# Mutating a nanobody against a DUF2007 domain

The target is a DUF2007 domain-containing protein from a Bacteroidales bacterium.

Target sequence: MKEEHKSETTLVFTGLKWEAEIIKGLLESNDIRCIVENSSLSVFSPYIDSQGAKIFVLNENAELAKNLIENKEE

Starting nanobody, numbered sequentially along the chain: QVQLVESGGGLVQAGGSLRLSCAASGYTSSLLIVGWYRQAPGKERELVAGILLRAGATYYADSVKGRFTISRDNAKNTVYLQMNSLKPEDTAVYYCAANAGIYDPSPYWGQGTQVTVSS

Modelled complex:
């Protein structure tokens, strides 16, 4: 089941686990189902011991999801 | 390149309040998320609060919920941490961190600002 959805999904966020939690909440409040995959990050961190996360959405929702996340100013 | 500068730290009595600022400069239009972290001597740096700049969605560590409020003023490229009902255990150096790009997990860090809460 999980492996099948990767062929039908688009990565829309890579970051820290807490960041993924707020982005997951944002996407779900807009009726976009997302899958959060825990991952090792190459985040440089003598300062924090952090785990990373990736968020995937269905291909059809990828552009909407990115627009909700991205800060487009000016 | 983005530069972050924290300010607003200081000495305050328990029960008091402080407001920290994280001012961003450089290519700030790419910033997605700002987090406030803190580090007490001998301890690991820990997340305190975070905010998604466009949508305003927030995250709080359990230890600060109800006492701290993160907010932003996008026109000033500044994120704030309002800290109320301060306790001695809130004593730490506070750092802001900012991420750019939805695929780049490497944050920019500020230099830190000291908060000391006396009993």
């Amino acid at each position: 089941m999980k492996e099948e959805h990767k062929s039908e999904t688009t990565l829309v966020f890579t970051g820290l686990k807490w960041e993924a939690e707020i982005i997951k909440g944002l996407l779900e409040s807009n009726d976009i189902r997302c899958i959060v995959e825990n991952s090792s990050l190459s985040v440089f961190s003598p300062y924090i011991d952090s785990q990373g996360a990736k968020i995937f959405v269905l291909n059809e929702n990828a552009e909407l999801a990115k627009n909700l996340i991205e800060n487009k100013e000016e | 390149q983005v530069q972050l500068v924290e300010s607003g730290g200081g000495l305050v009595q328990a029960g008091g309040s402080l407001r920290l600022s994280c001012a961003a400069s450089g290519y700030t239009s790419s910033l997605l998320i700002v987090g406030w972290y803190r580090q007490a001597p001998g301890k690991e740096r820990e997340l305190v609060a975070g905010i998604l700049l466009r949508a305003g969605a927030t995250y709080y560590a359990d230890s600060v919920k109800g006492r701290f409020t993160i907010s932003r003023d996008n026109a000033k490229n500044t994120v704030y941490l309002q800290m109320n009902s301060l306790k001695p255990e809130d004593t730490a150096v506070y750092y802001c961190a900012a991420n750019a790009g939805i695929y780049d997990p490497s944050p920019y860090w500020g230099q830190g600002t000291q908060v000391t809460v006396s009993s």

Everything said here about structures and binding comes from computational prediction rather than measurement.

## L52A/R54G

L52A/R54G is a predicted regression from the starting design, and we set it aside. In CDR2, L52 grazes the target's I22, L26 and I69, whereas alanine reaches only I22. R54 hydrogen-bonds to the backbone of target N67 and lies against E70 and N71, while glycine only brushes N71 and K72. Binder I33 picks up target I23, but trimming these side chains probably gives away more than that returns.

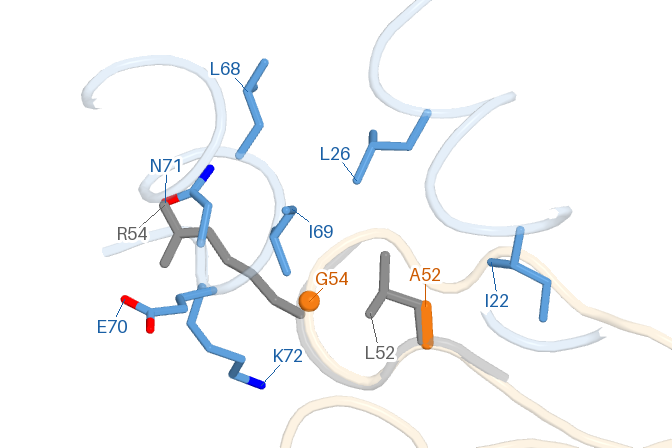
L52A/R54G, with old side chains in gray, new ones in orange, and target residues including I22, L26, E70 and N71 in blue. Here and below, any dashes link polar atoms that lie close in one sampled model; some don't hold up in repeat predictions, and the text doesn't count them.

## G50F

Judged against the starting design, G50F confers greatly diminished predicted binding. G50, in CDR2, just touches the target's W18, and with phenylalanine there the complex cannot be placed reliably. I suspect there is no room for a ring so close to the tryptophan.

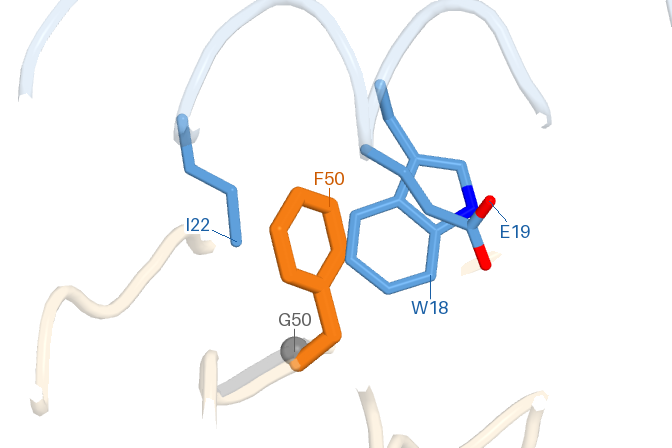
G50F laid onto the earlier design's pose, with target W18, E19 and I22.

## L53H/Y103S

L53H/Y103S makes for a much worse binder in the model, with no dependable pose. L53 in CDR2 only skims target N71, but Y103 in CDR3 rests on the target strand at L11 and V12 and hydrogen-bonds to the L11 backbone. Losing that ring is a plausible cause, though the histidine could also be responsible.

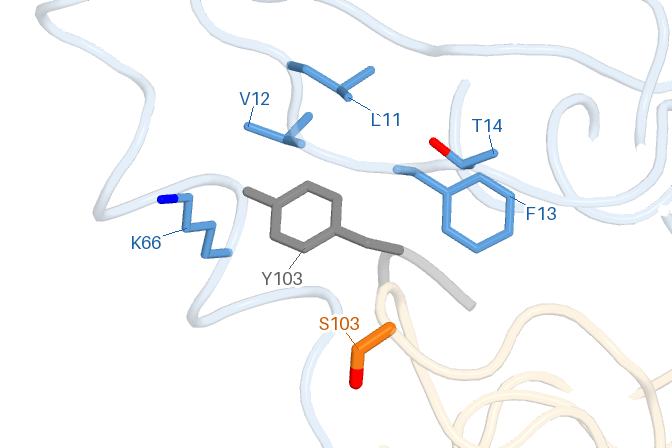
Y103S laid onto the earlier design's pose, with target L11 through T14 and K66.

## G35P

With G35P, the computed interaction is severely undermined. G35, in CDR1, is another glycine lightly touching target W18, and the proline variant has no convincing docked position. Proline adds bulk, restricts the backbone and removes an amide hydrogen, any of which might disturb this surface.

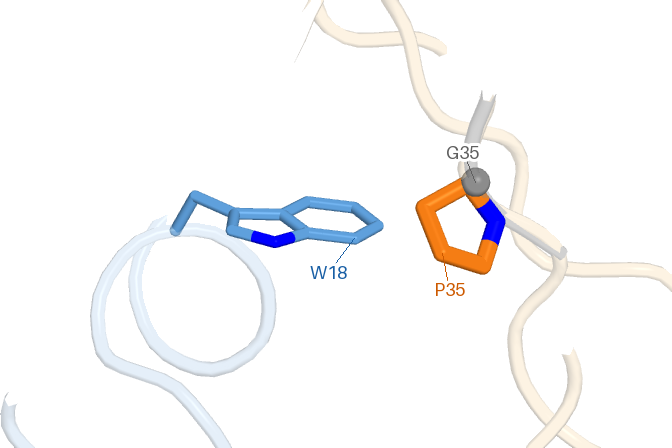
G35P laid onto the earlier design's pose, beside target W18.

## L32Y/L52W

L32Y/L52W is a large predicted step back from the starting design. L32 in CDR1 sits against the target's I69 and E70, and L52 grazes I22, L26 and I69. With aromatics at both positions, no trustworthy pose emerges. Crowding against the target's helices seems likely, but we cannot say which ring would cause it.

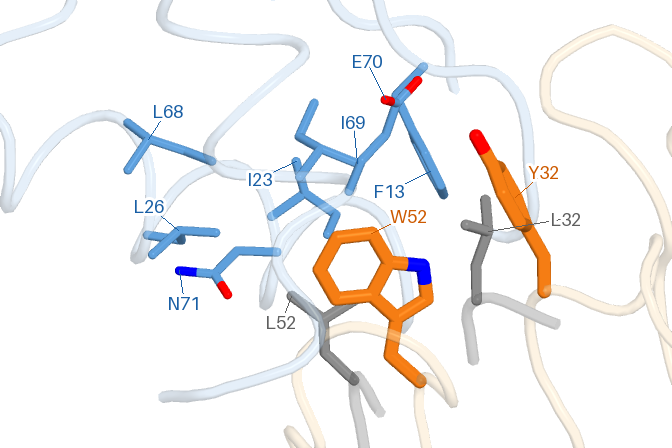
L32Y/L52W, with target F13, I23, L26, I69 and E70.

## I51F/L53I

I51F/L53I confers sharply reduced predicted binding relative to the start. These CDR2 residues originally brush target I22 and N71, respectively, and neither replacement keeps a consistent contact. The binder also loses R54's bond to the target N67 backbone and Y59's contact with W18, which suggests that CDR2 as a whole sits less well.

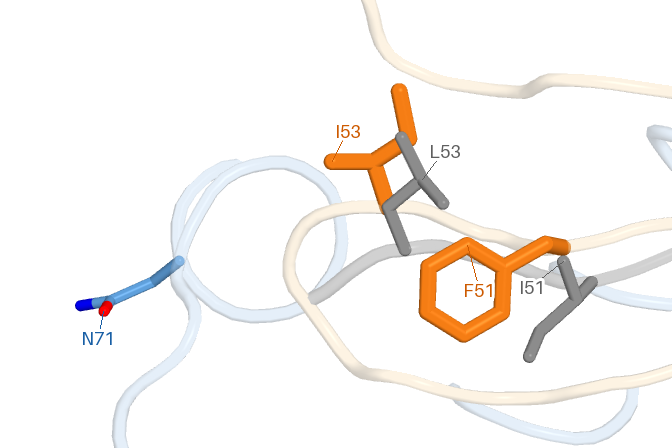
I51F/L53I, with target N71.

## L32N/R54N

L32N/R54N makes for an essentially unchanged binder by prediction, so we keep the starting design. N32 gives up target I69, retains E70 and hydrogen-bonds to the N71 backbone. N54 keeps the arginine's bond to the target N67 backbone and adds bonds to those of L68 and E70, while binder L52 settles against I69. Short polar side chains evidently fit at this helix end, although the new bonds bring no net gain.

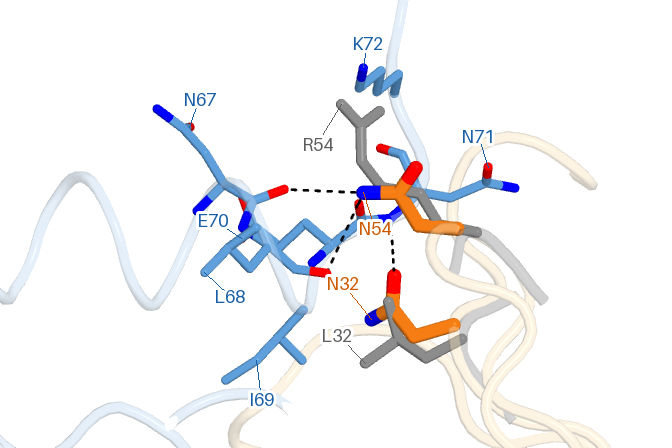
L32N/R54N, with target N67 through K72.

## L32P

L32P leaves the modelled interaction about as strong as before and is not kept. Proline only grazes target I69, where leucine lay against both I69 and E70, and binder I33 loses target F13. The leucine's contacts appear to be dispensable.

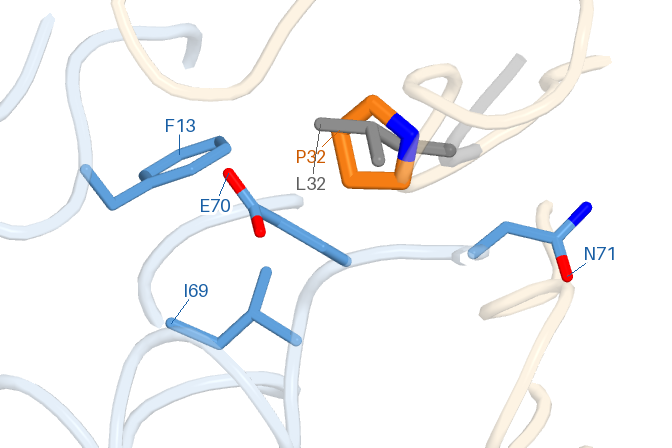
L32P, with target F13, I69, E70 and N71.

## P107Y

P107Y is a predicted improvement on the start and becomes the best design so far. P107 in CDR3 has no lasting contact, whereas tyrosine lies against the target's L16 and E19 and hydrogen-bonds to E19. A ring with a hydroxyl suits a hydrophobic patch next to a carboxylate, which probably explains the gain.

Other contacts shift too. Binder N99 presses against target E19, R54 bonds to the K72 backbone, and Y103 trades its bond to L11 for a backbone bond to T14, while binder I102 loses K66 and I69.

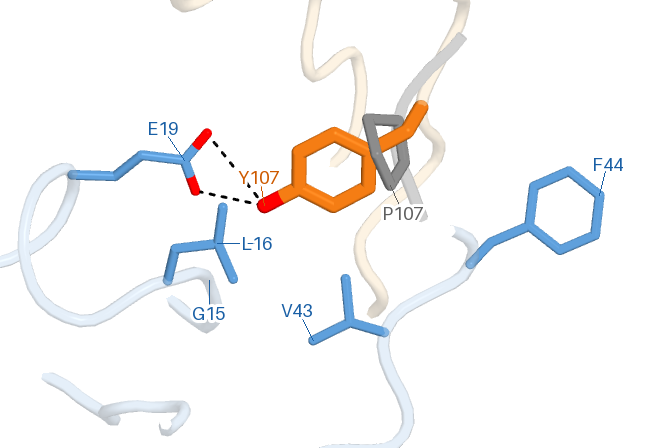
P107Y, with target G15, L16, E19 and F44.

## I33V

Against the P107Y design, I33V confers no real change in predicted binding, and isoleucine stays. The shorter CDR1 side chain lets go of the target's F13 and I23 but holds W18 and E19, apparently enough at this position.

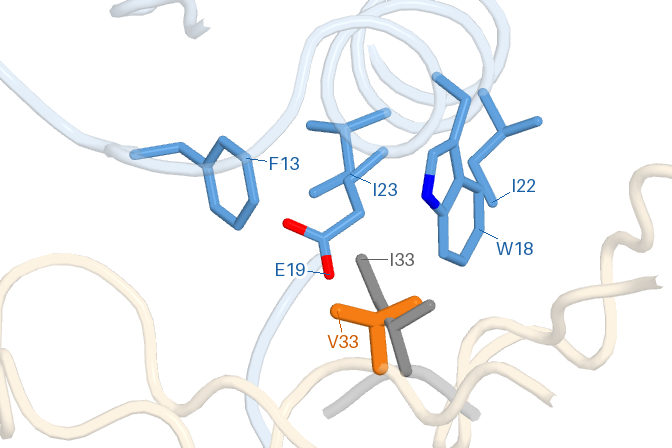
I33V, with target F13, W18, E19 and I23.

## A57L/N99H

A57L/N99H makes for a better predicted binder, and both mutations join P107Y in the best design so far. In CDR2, A57 hardly reaches target I22, while leucine covers I22 and L26, a natural match for that greasy helix face. In CDR3, H99 preserves the asparagine's hydrogen bond to target E19, adds one to the T14 backbone and leans on F13.

Binder I102 regains target I69, while A55 loses L26 and R54 loses its K72 bond. Either mutation, or both, could account for the improvement.

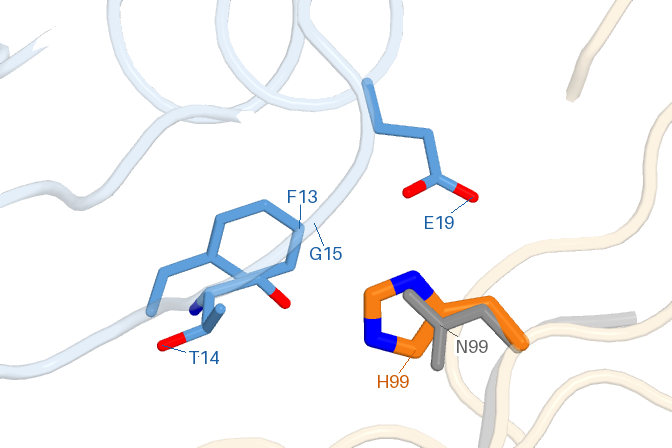
N99H, with target F13, T14, G15 and E19.

## R54S

With R54S, the predicted interaction is reinforced, and serine is carried into the best design so far. By now the arginine merely rests against target E70. Serine hydrogen-bonds to the backbone of L68 and I69 and touches N71, and the binder's T28, S29 and L31 form backbone bonds to target K72. My reading is that a small hydroxyl caps the helix end and lets CDR1 close in. Glycine and asparagine brought no gain here, but each came with another mutation in an earlier background.

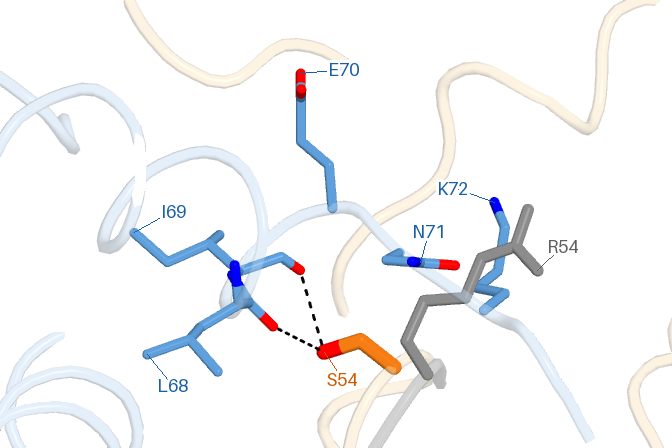
R54S, with target L68 through K72.

## L31Q

L31Q is a predicted regression from the best design so far. The backbone bond from this CDR1 residue to target K72 fades to a glancing contact. Binder S29 also loses its K72 bond, and Y103 and P105 lose their contacts with target T14. Since the bond at position 31 uses the backbone, leucine may help indirectly by holding the loop in shape.

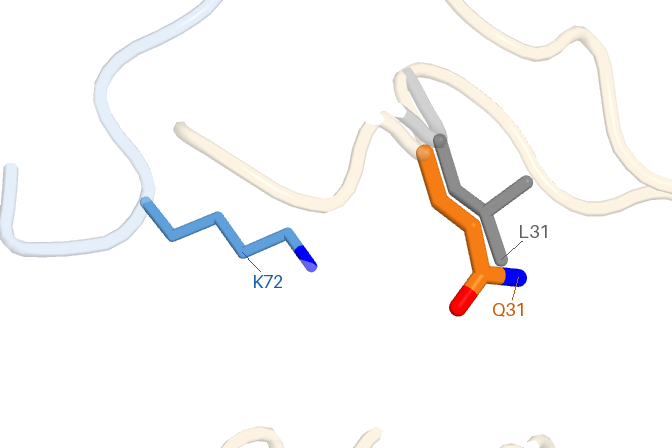
L31Q, with target K72.

## I102V

I102V confers about the same computed binding as the best design so far and is not adopted. Valine drops this CDR3 position's contacts with target F13, K66 and I69, but retains V12, E70 and the backbone-to-backbone bond with T14. That pairing may matter more than side-chain reach.

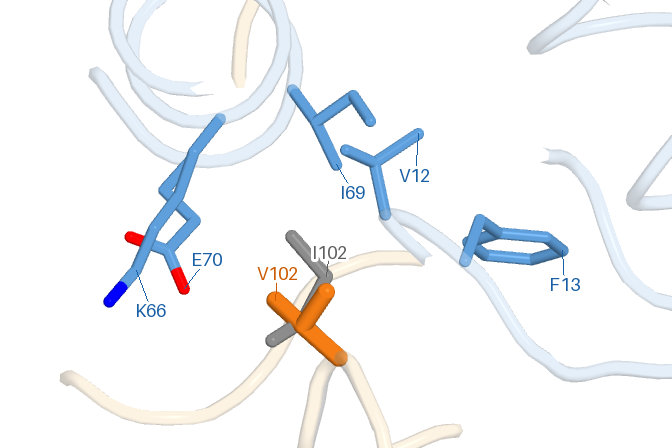
I102V, with target V12, F13, K66, I69 and E70.

## T28Y/H99E

T28Y/H99E makes for a worse predicted binder than the best design so far. In CDR1, Y28 lies against target K72 without threonine's backbone bond. E99 still touches target F13, but loses histidine's bonds to T14 and E19 and puts a negative charge beside E19. Binder L52 also loses target L26, Y103 loses V12, and Y107 loses its bond to the L16 backbone. Charge repulsion is a likely contributor, though it is not tested alone.

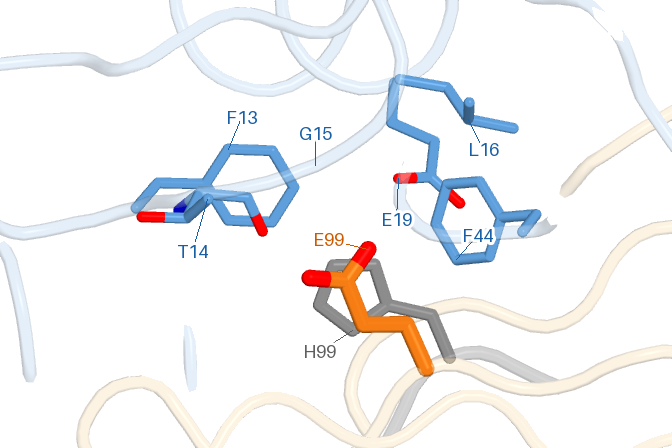
H99E, with target F13, T14, L16 and E19.

## H99L/Y103L

With H99L/Y103L, the modelled interaction is weakened relative to the best design so far. L99 keeps target F13 but cannot hydrogen-bond through its side chain to T14 or E19. L103 covers target L11, V12 and F13, yet lacks Y103's backbone bond to T14. Binder S54 gains target E70, but T28 and L31 lose their K72 bonds and L52 loses L26. Hydrophobic contact seems a poor substitute for these polar links.

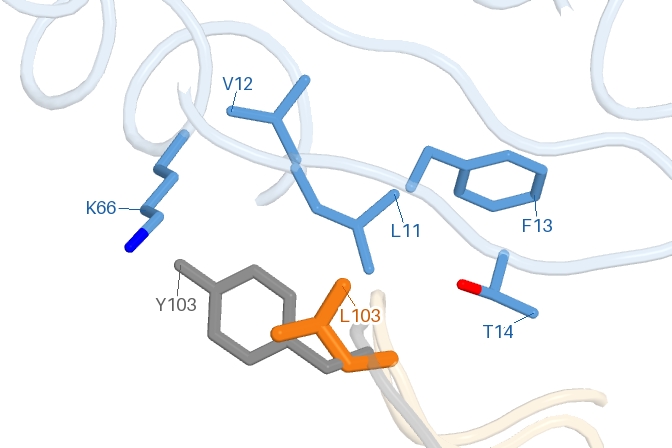
Y103L, with target L11 through T14 and K66.

## What this target wants

The best design overall carries R54S/A57L/N99H/P107Y. It has a confidently modelled interface and is predicted to bind far better than the start.

Final sequence: QVQLVESGGGLVQAGGSLRLSCAASGYTSSLLIVGWYRQAPGKERELVAGILLSAGLTYYADSVKGRFTISRDNAKNTVYLQMNSLKPEDTAVYYCAAHAGIYDPSYYWGQGTQVTVSS

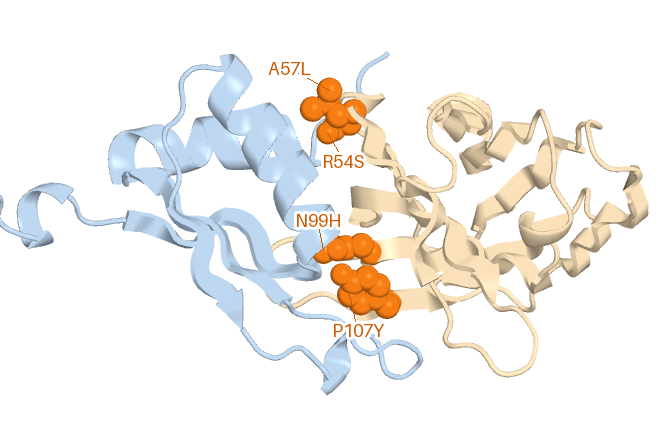
The final complex, with the target in pale blue, the binder in pale orange, and the R54S/A57L/N99H/P107Y side chains as orange spheres.

Around the target's E19 and adjoining strand, the predictions favor rings that can also hydrogen-bond: tyrosine at binder position 107 and, less certainly, histidine at 99. Binder I102 and Y103 line the strand and make backbone bonds to T14.

The target's W18, I22, I23 and L26 call for hydrophobic cover, supplied by binder I33, L47, L52, L57 and Y59. Framework Y37 bonds to target W18, while R45 and W109 lie against target Y47. At the helix end around target L68 and I69, the predictions favor a small serine at binder 54, with leucine retained at 31 and CDR1 bonded to target K72.

Valine is tolerated at binder 33 or 102, and proline at 32. The models argue against phenylalanine at 50 and proline at 35, both glycines facing target W18. On the weaker evidence of paired mutations, they also disfavor large aromatics at 32 and 52, altering 51 and 53, replacing Y103, and putting an acidic or purely hydrophobic side chain at 99.